Point mutations in a nanobody directed at bleomycin resistance protein

The target is bleomycin resistance protein: MSDIRIASIAPILPSHNLRRSMDYYHLLGFSCTPYQDGDGYAFLTRDGLEIHLRKAPDLIERHNPCGVYFYLDSGTTATLEAEFRAAGVEILSPLEPREWKMNEFMVSDPDGNLLRFGEKLA

The starting nanobody, numbered sequentially along its chain, is: EVQLVESGGGLVQPGGSLRLSCAASGFLFDFFSMSWVRQAPGKGLEWVADINYDGSKKYYVDSVKGRFTISRDNAKKSLYLQMNSLRAEDTAVYYCARLVQIGGDKPEVFHRGQGTLVTVSS

The two are predicted to dock like this:
Amino acid sequence: MSDIRIASIAPILPSHNLRRSMDYYHLLGFSCTPYQDGDGYAFLTRDGLEIHLRKAPDLIERHNPCGVYFYLDSGTTATLEAEFRAAGVEILSPLEPREWKMNEFMVSDPDGNLLRFGEKLA
Amino acid sequence: EVQLVESGGGLVQPGGSLRLSCAASGFLFDFFSMSWVRQAPGKGLEWVADINYDGSKKYYVDSVKGRFTISRDNAKKSLYLQMNSLRAEDTAVYYCARLVQIGGDKPEVFHRGQGTLVTVSS
């Protein structure tokens, strides 16, 4: 039991069109690599973190319940929000303190996956 | 600044046609699905139609299928609704909208314009 540890996790998110999604995630600062140069699966990396995209051609964006919460180092979340705004990314919910003791903002990707970025309040 | 400006509404007799337009600015219009929603006098908002980012997938509420056609022109950052065979029950304020799913029972209206009034009356 103590000799086995889960080393990391990579969320797999649905995407209607991987090329469009990779173009969007580049605006969020991710490096994007399609699997075997195909259109079915892609790997996204930033700051040592990994997310995957899987093609979902019948996805209806306004019904997509998927999302990811990204935890940031203290004092850095406002800078990331500004970086996204400068890249033309629209902030769905602006950075502010929340009742669950996080200072966070939220964006949506083109497929309706909700991406929350936050740091713990002191 | 995000703007959605609807136009093309007016008074029309039953069986007539109208074409609604929506000019979008201030966001990455060609990355996202767009919707038309409407609000009849004294009633709540009703979803009417969706179109995905490149126009390849279109969805309609049952009451308008075969009569309404949603379309978009990404080069002009414009969304359209062609309405044929209009009926009295189609009388409403029509809004160009971007909807998002935040986890409630229904998607929320993230952006909409001020609307354009369509009146179908003898």

All structures are modelled, so every effect on binding is a prediction rather than a measurement.

Round 1 introduces F31Y and N52L, and owing to these mutations the modelled complex strengthens. In the nanobody's CDR2, Asn52 only grazes target His16, whereas the nonpolar Leu52 rests against its ring. In CDR1, Tyr31 keeps the contacts of Phe31 with target Arg20, Tyr24 and Pro110 but loses Asp23. Framework Val2 also reaches target Glu90. Better coverage of His16 may explain the gain, although the mutations are not tested separately. This variant becomes the template, the design on which further mutations are made.

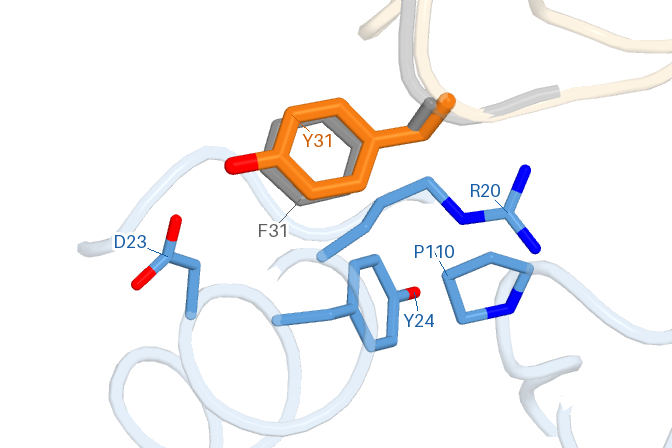
F31Y beside target Arg20, Asp23, Tyr24 and Pro110, with the old side chain gray, the new one orange and target residues blue. The close-ups each come from a single predicted structure, whose polar contacts are dashed; the text follows the consensus of the predictions, so the two can differ.

If Y53F and V100K are made, as in round 2, binding is predicted to be poorer than the template's. Removing the Tyr53 hydroxyl eliminates a hydrogen bond to target Asn17. In CDR3, Lys100 bonds to the target backbone at Asn64 and Gly112 and retains Leu114, but gives up valine's contact with Leu92. The lost hydrogen bond, or a charge placed beside a nonpolar patch, may outweigh the new bonds. Neither mutation is kept.

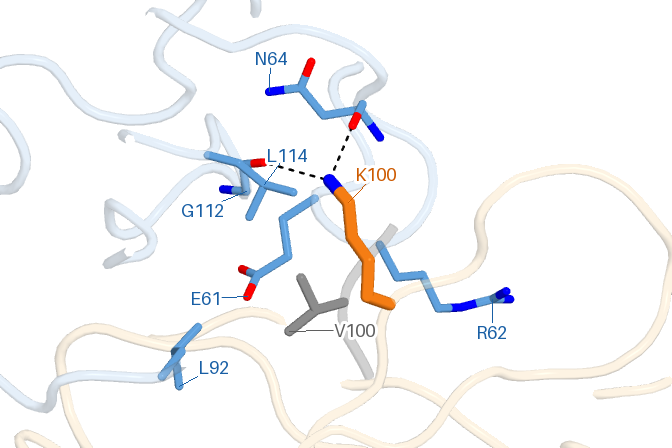
V100K among target Asn64, Leu92, Gly112 and Leu114.

From what the model says, S33R with F110N in round 3 likely diminishes binding greatly. In the template, Ser33 hydrogen-bonds to target Glu61, and Phe110 lies against target Glu90 and Leu92. The variant cannot be placed reliably, so its contacts are unknown. Arginine may be too bulky for the serine's site despite the nearby negative charge, and asparagine offers little of a ring's nonpolar surface. The template stands.

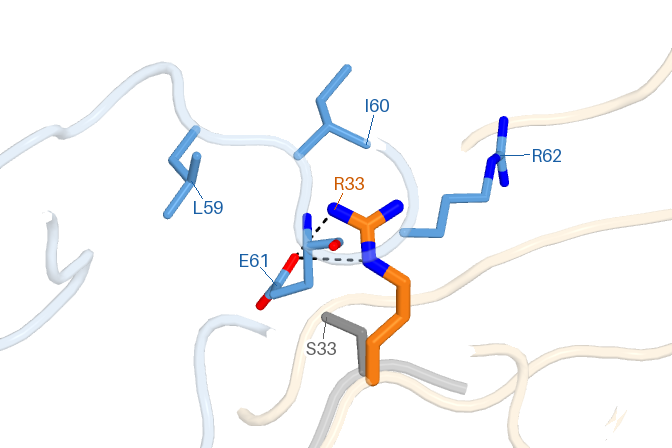
S33R beside target Leu59, Ile60, Glu61 and Arg62.

Round 4 gives a nanobody carrying D50Q and R98E, which is predicted to underperform the template by a wide margin. Both original residues form salt bridges, Asp50 with target Arg62 and Arg98 with target Glu90. Glutamine removes the first charge, and glutamate reverses the second, which would set two acids together. No dependable binding arrangement emerges, and the pair is discarded.

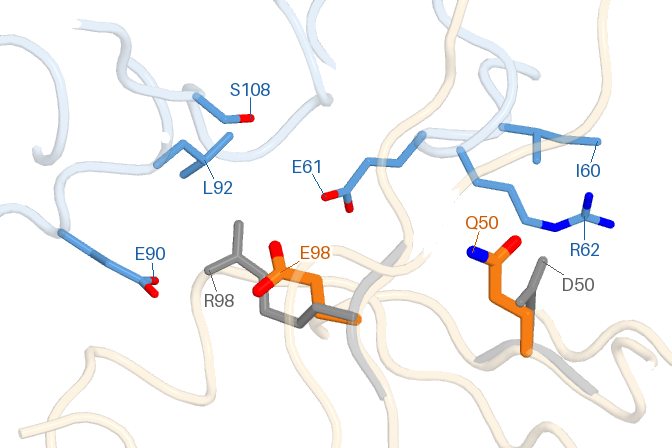
D50Q and R98E laid onto the earlier design's pose, with target residues including Arg62 and Glu90.

Round 5 makes F32M and I102L, and the computed complex weakens as a result. Phe32 sits against target Tyr24 and Pro110, while the flexible Met32 only brushes Ser108 and Pro110. Leu102 meets target Leu114 more closely than isoleucine does, and Arg98 gains a hydrogen bond to target Ser108. These additions apparently cannot offset the loss of the aromatic ring, and the template is unchanged.

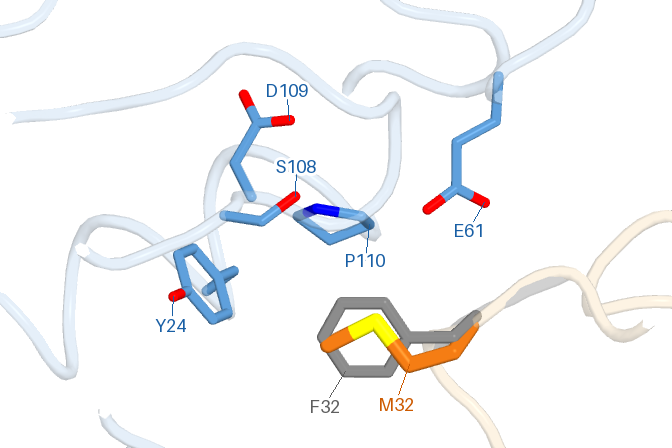
F32M near target Tyr24, Ser108 and Pro110.

With F32Y and Q101D in round 6, binding is expected to be poorer. Tyr32 hydrogen-bonds to the backbone of target Ser108 and touches Asp109 and Pro110, but both it and the nanobody's Leu28 lose target Tyr24. Asp101 keeps glutamine's contact with target Asn64 and drops His63. The new hydrogen bond may be a poor exchange for contact with these two target rings. Both mutations are set aside.

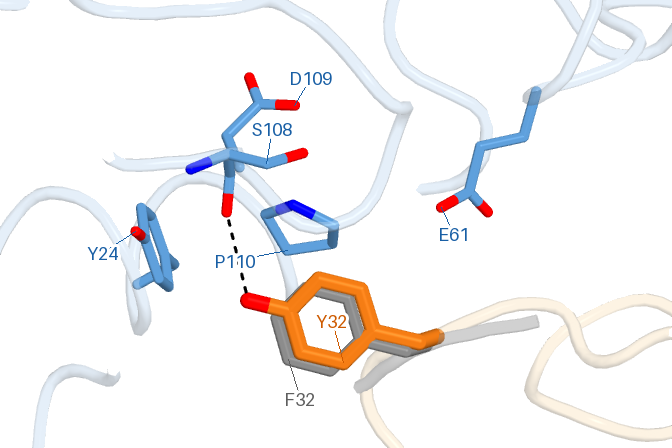
F32Y with target Tyr24, Ser108, Asp109 and Pro110.

According to the model, L28Q alone in round 7 likely diminishes binding. Leu28 covers part of target Tyr24, whereas the polar Gln28 leaves that ring and merely skims target Leu27. The nanobody's Phe32 loses Tyr24 as well. This single mutation gives the clearest indication that Tyr24 favors nonpolar neighbors, and Leu28 stays.

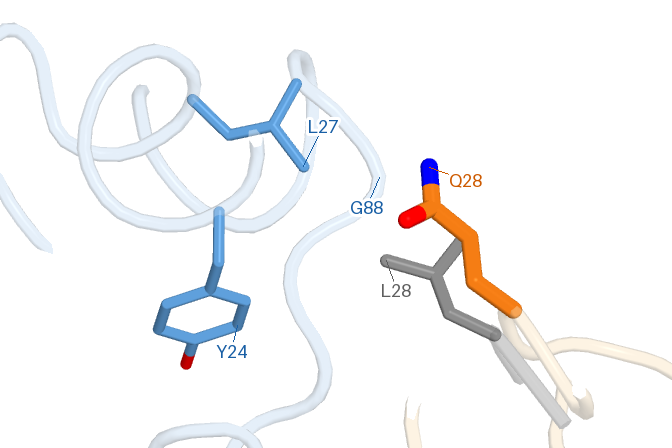
L28Q near target Tyr24, Leu27 and Gly88.

The round 8 nanobody carries Y59V and I102W and roughly matches the template in predicted binding. Valine does not maintain the contact of Tyr59 with target Ile60. The large Trp102, however, settles against target Leu92 and Met106, where Ile102 makes only glancing contacts. A loss in CDR2 and a gain in CDR3 may cancel, although both could simply be neutral. The template is retained.

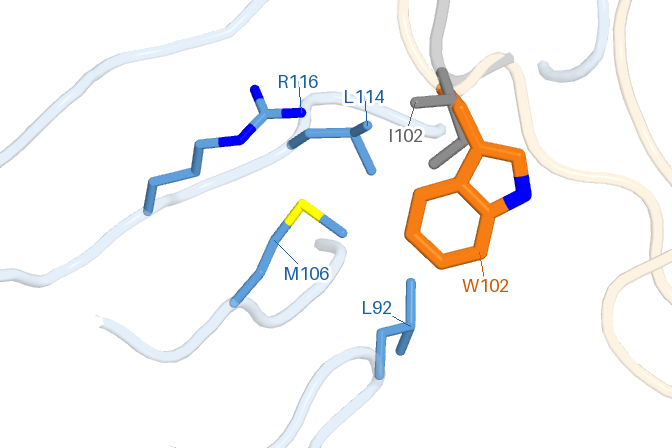
I102W among target Leu92, Met106, Leu114 and Arg116.

After L52K and L99F in round 9, the modelled complex stays about as strong as before. Lys52 preserves the contact with target His16 and adds a salt bridge to Glu61 and a hydrogen bond to the Leu59 backbone. Phe99 lies against target Arg62, as leucine does. The extra polar bonds bring no evident benefit, perhaps because they only repay the cost of stripping water from the lysine. Neither mutation is adopted.

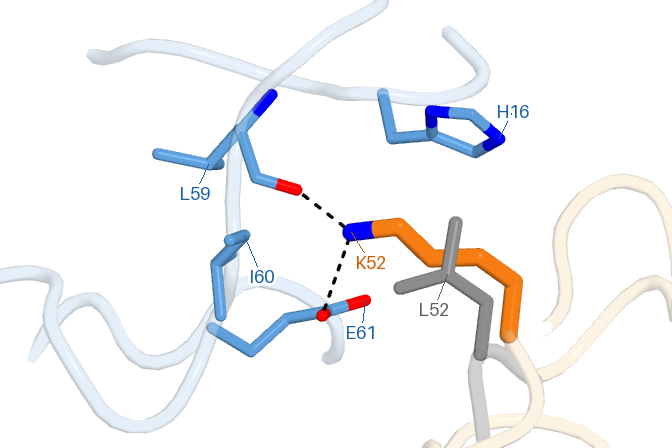
L52K beside target His16, Leu59, Ile60 and Glu61.

If L28P and D50N are made, as in round 10, predicted binding is far poorer, and the model finds no reliable placement. Proline replaces the leucine that covers target Tyr24 and constrains the CDR1 backbone. Asparagine is nearly the shape of Asp50 but lacks the charge for a salt bridge with target Arg62. Either change could be responsible, and both are dropped.

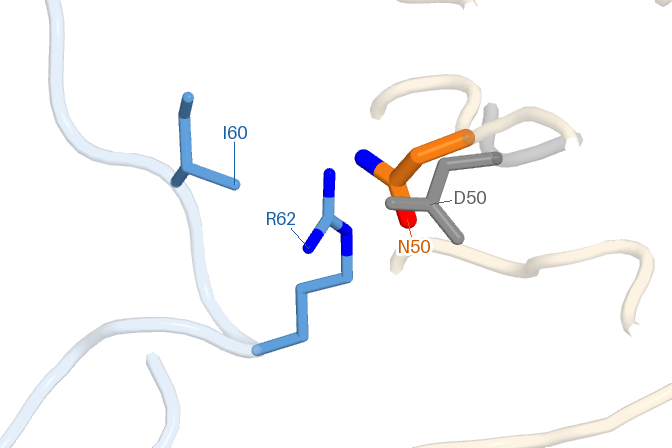
D50N beside target Ile60 and Arg62.

The model indicates that D50P, the only mutation in round 11, likely diminishes binding severely. Again the nanobody has no well-defined position on the target. Proline cannot pair with target Arg62 and may also distort the nanobody's strand. All the replacements tried for Asp50 share the loss of negative charge, which suggests that its salt bridge anchors the interface. Asp50 remains.

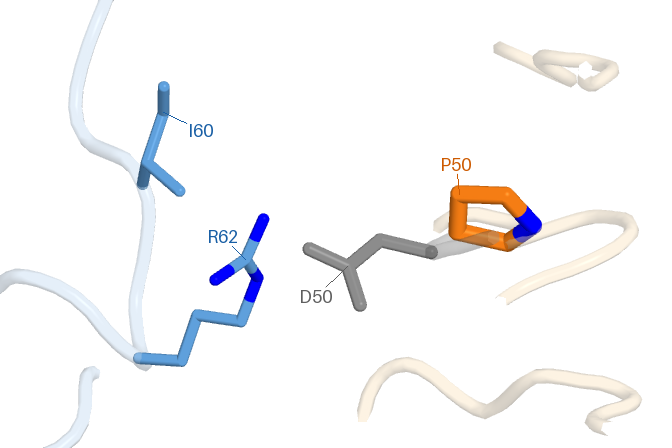
D50P beside target Ile60 and Arg62.

Round 12 gives a nanobody carrying D30K and Y31F, which underperforms the template in computed binding. Neither aspartate nor lysine at position 30 holds a steady target contact here. The restored Phe31 keeps target Arg20, Tyr24 and Pro110, regains Asp23 and forms a backbone hydrogen bond to Arg20. These contacts do not explain the decline. The template keeps Asp30 and Tyr31.

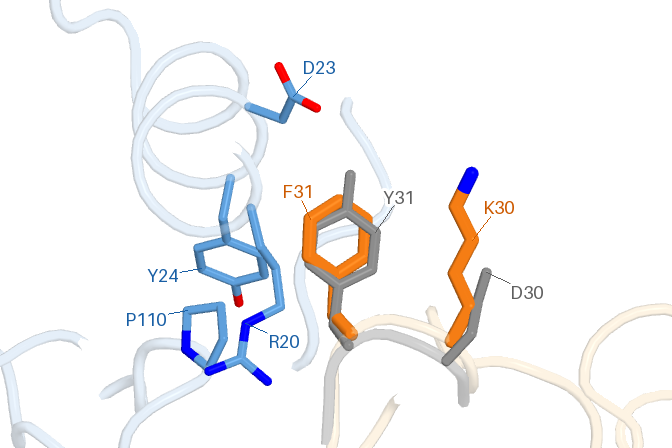
D30K and Y31F near target Arg20, Asp23, Tyr24 and Pro110.

Owing to L52T and Y59N in round 13, the predicted complex weakens. The shorter Thr52 scarcely reaches target His16, and Asn59 loses the tyrosine's contact with target Ile60. A new hydrogen bond from the nanobody's Ser56 to His16 does not appear to compensate. The result fits a preference at position 52 for a side chain long enough to lie along His16, as leucine and lysine do, although Y59N may contribute. The pair is not kept.

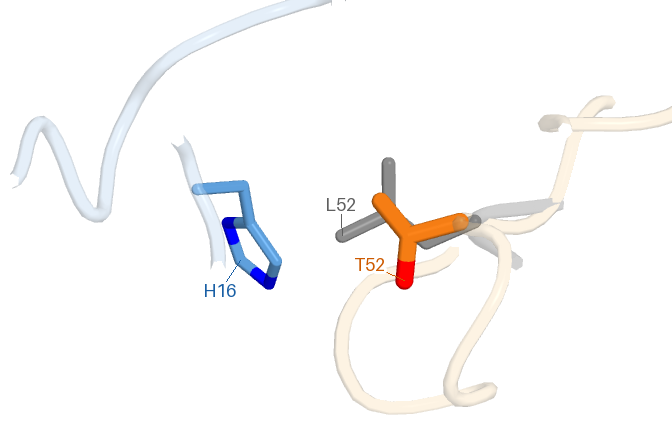
L52T beside target His16.

When V100L and Q101N are made in round 14, binding is expected to be better. Asn101 keeps glutamine's contacts with target His63 and Asn64 and adds a hydrogen bond to the His63 backbone. Leu100 exchanges valine's contacts with target Leu92 and Leu114 for one with Ser108. The shorter amide at 101 may be better spaced for this target loop, but its share of the gain is unknown. Both mutations enter the template.

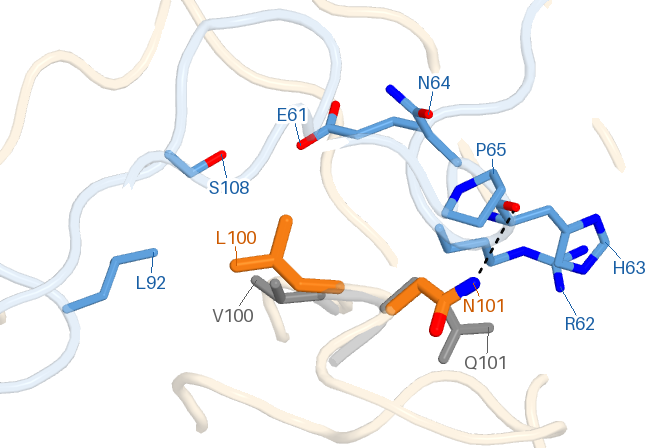
V100L and Q101N with target residues including His63, Asn64, Leu92 and Ser108.

From what the model says, F32Y with L99Y in round 15 likely diminishes binding sharply. Tyr32 again trades target Tyr24 for a hydrogen bond to the Ser108 backbone and contact with Asp109. Tyr99 stays against target Arg62, while the nanobody's His111 loses its packing against target Glu90. The repeated loss of Tyr24 argues for phenylalanine at 32, although the contacts do not account for the size of the drop. Neither mutation is carried forward.

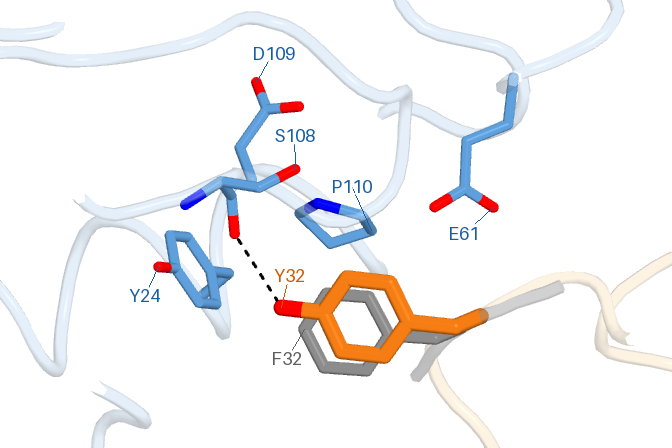
F32Y among target Tyr24, Glu61, Ser108, Asp109 and Pro110.

The round 16 nanobody carries I102F alone and is predicted to outperform the template. Ile102 only skims target Leu114 and Arg116, whereas Phe102 rests on Met106 and Leu114. Elsewhere, Tyr53 gains packing and a hydrogen bond with target His16. The ring appears to span a nonpolar patch on the target's strands: tryptophan also reaches Met106 in round 8, while leucine in round 5 settles only on Leu114. I102F joins the template.

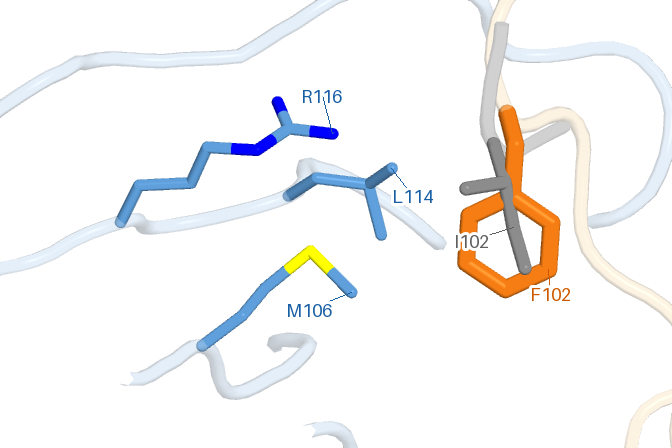
I102F beside target Met106, Leu114 and Arg116.

Owing to S35G in round 17, the modelled complex weakens greatly. Neither serine nor glycine has a persistent target contact, and the one interface loss, the hydrogen bond from Tyr53 to target His16, seems too small to explain the result. Ser35 may support the nanobody's own structure beneath the binding loops, which the flexible glycine could loosen. The mutation is not kept.

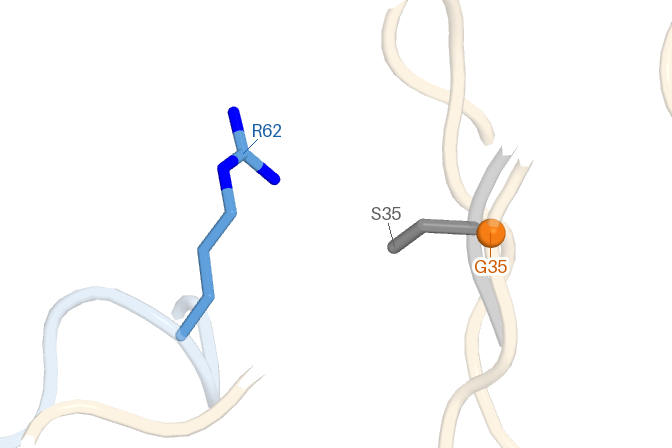
S35G with target Arg62.

The best design overall is that of round 16, carrying F31Y, N52L, V100L, Q101N and I102F. Its predicted binding is far better than the starting nanobody's, and its interface is modelled with moderate confidence.

Its sequence is: EVQLVESGGGLVQPGGSLRLSCAASGFLFDYFSMSWVRQAPGKGLEWVADILYDGSKKYYVDSVKGRFTISRDNAKKSLYLQMNSLRAEDTAVYYCARLLNFGGDKPEVFHRGQGTLVTVSS

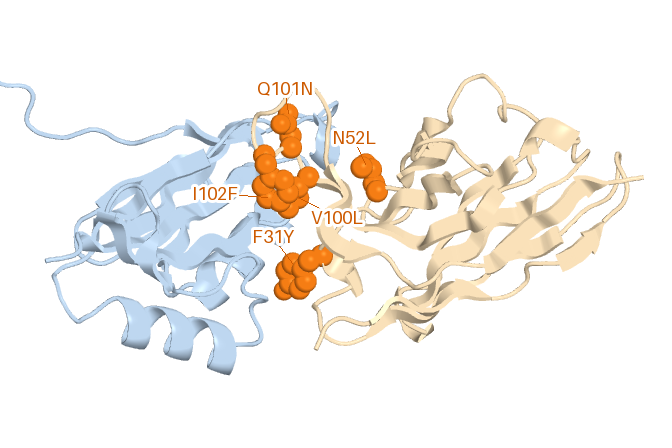
The final complex, with the target pale blue, the nanobody pale orange and side chains that differ from the start as orange spheres.

The predictions favor a binder that meets this target's charges with opposite ones. The best-supported case is Asp50 against target Arg62, which is also surrounded by the nanobody's Trp47, Leu99 and Pro107. Arg98 pairs with target Glu90, and Lys57 with target Asp58. Hydrogen bonds come from a small Ser33 at target Glu61, a short amide at 101 facing the backbone of target His63, and Tyr53 at target His16.

Around these, the models favor nonpolar coverage: Leu28, Tyr31 and Phe32 on the target's Tyr24 and Pro110 patch, a side chain with leucine's reach at 52 on target His16, and phenylalanine at 102 on target Met106 and Leu114. Leu100, which lies against target Glu61 in the final model, is supported only in combination with Asn101.

The changes to avoid, on these predictions, are removing the charge at 50, uncovering target Tyr24 and placing glycine at 35. Bulk at 33, an acid at 98 and loss of the ring at 110 are also suspect, though tested only in pairs. Added hydrogen bonds often fail to improve predicted binding when they come at the expense of existing packing.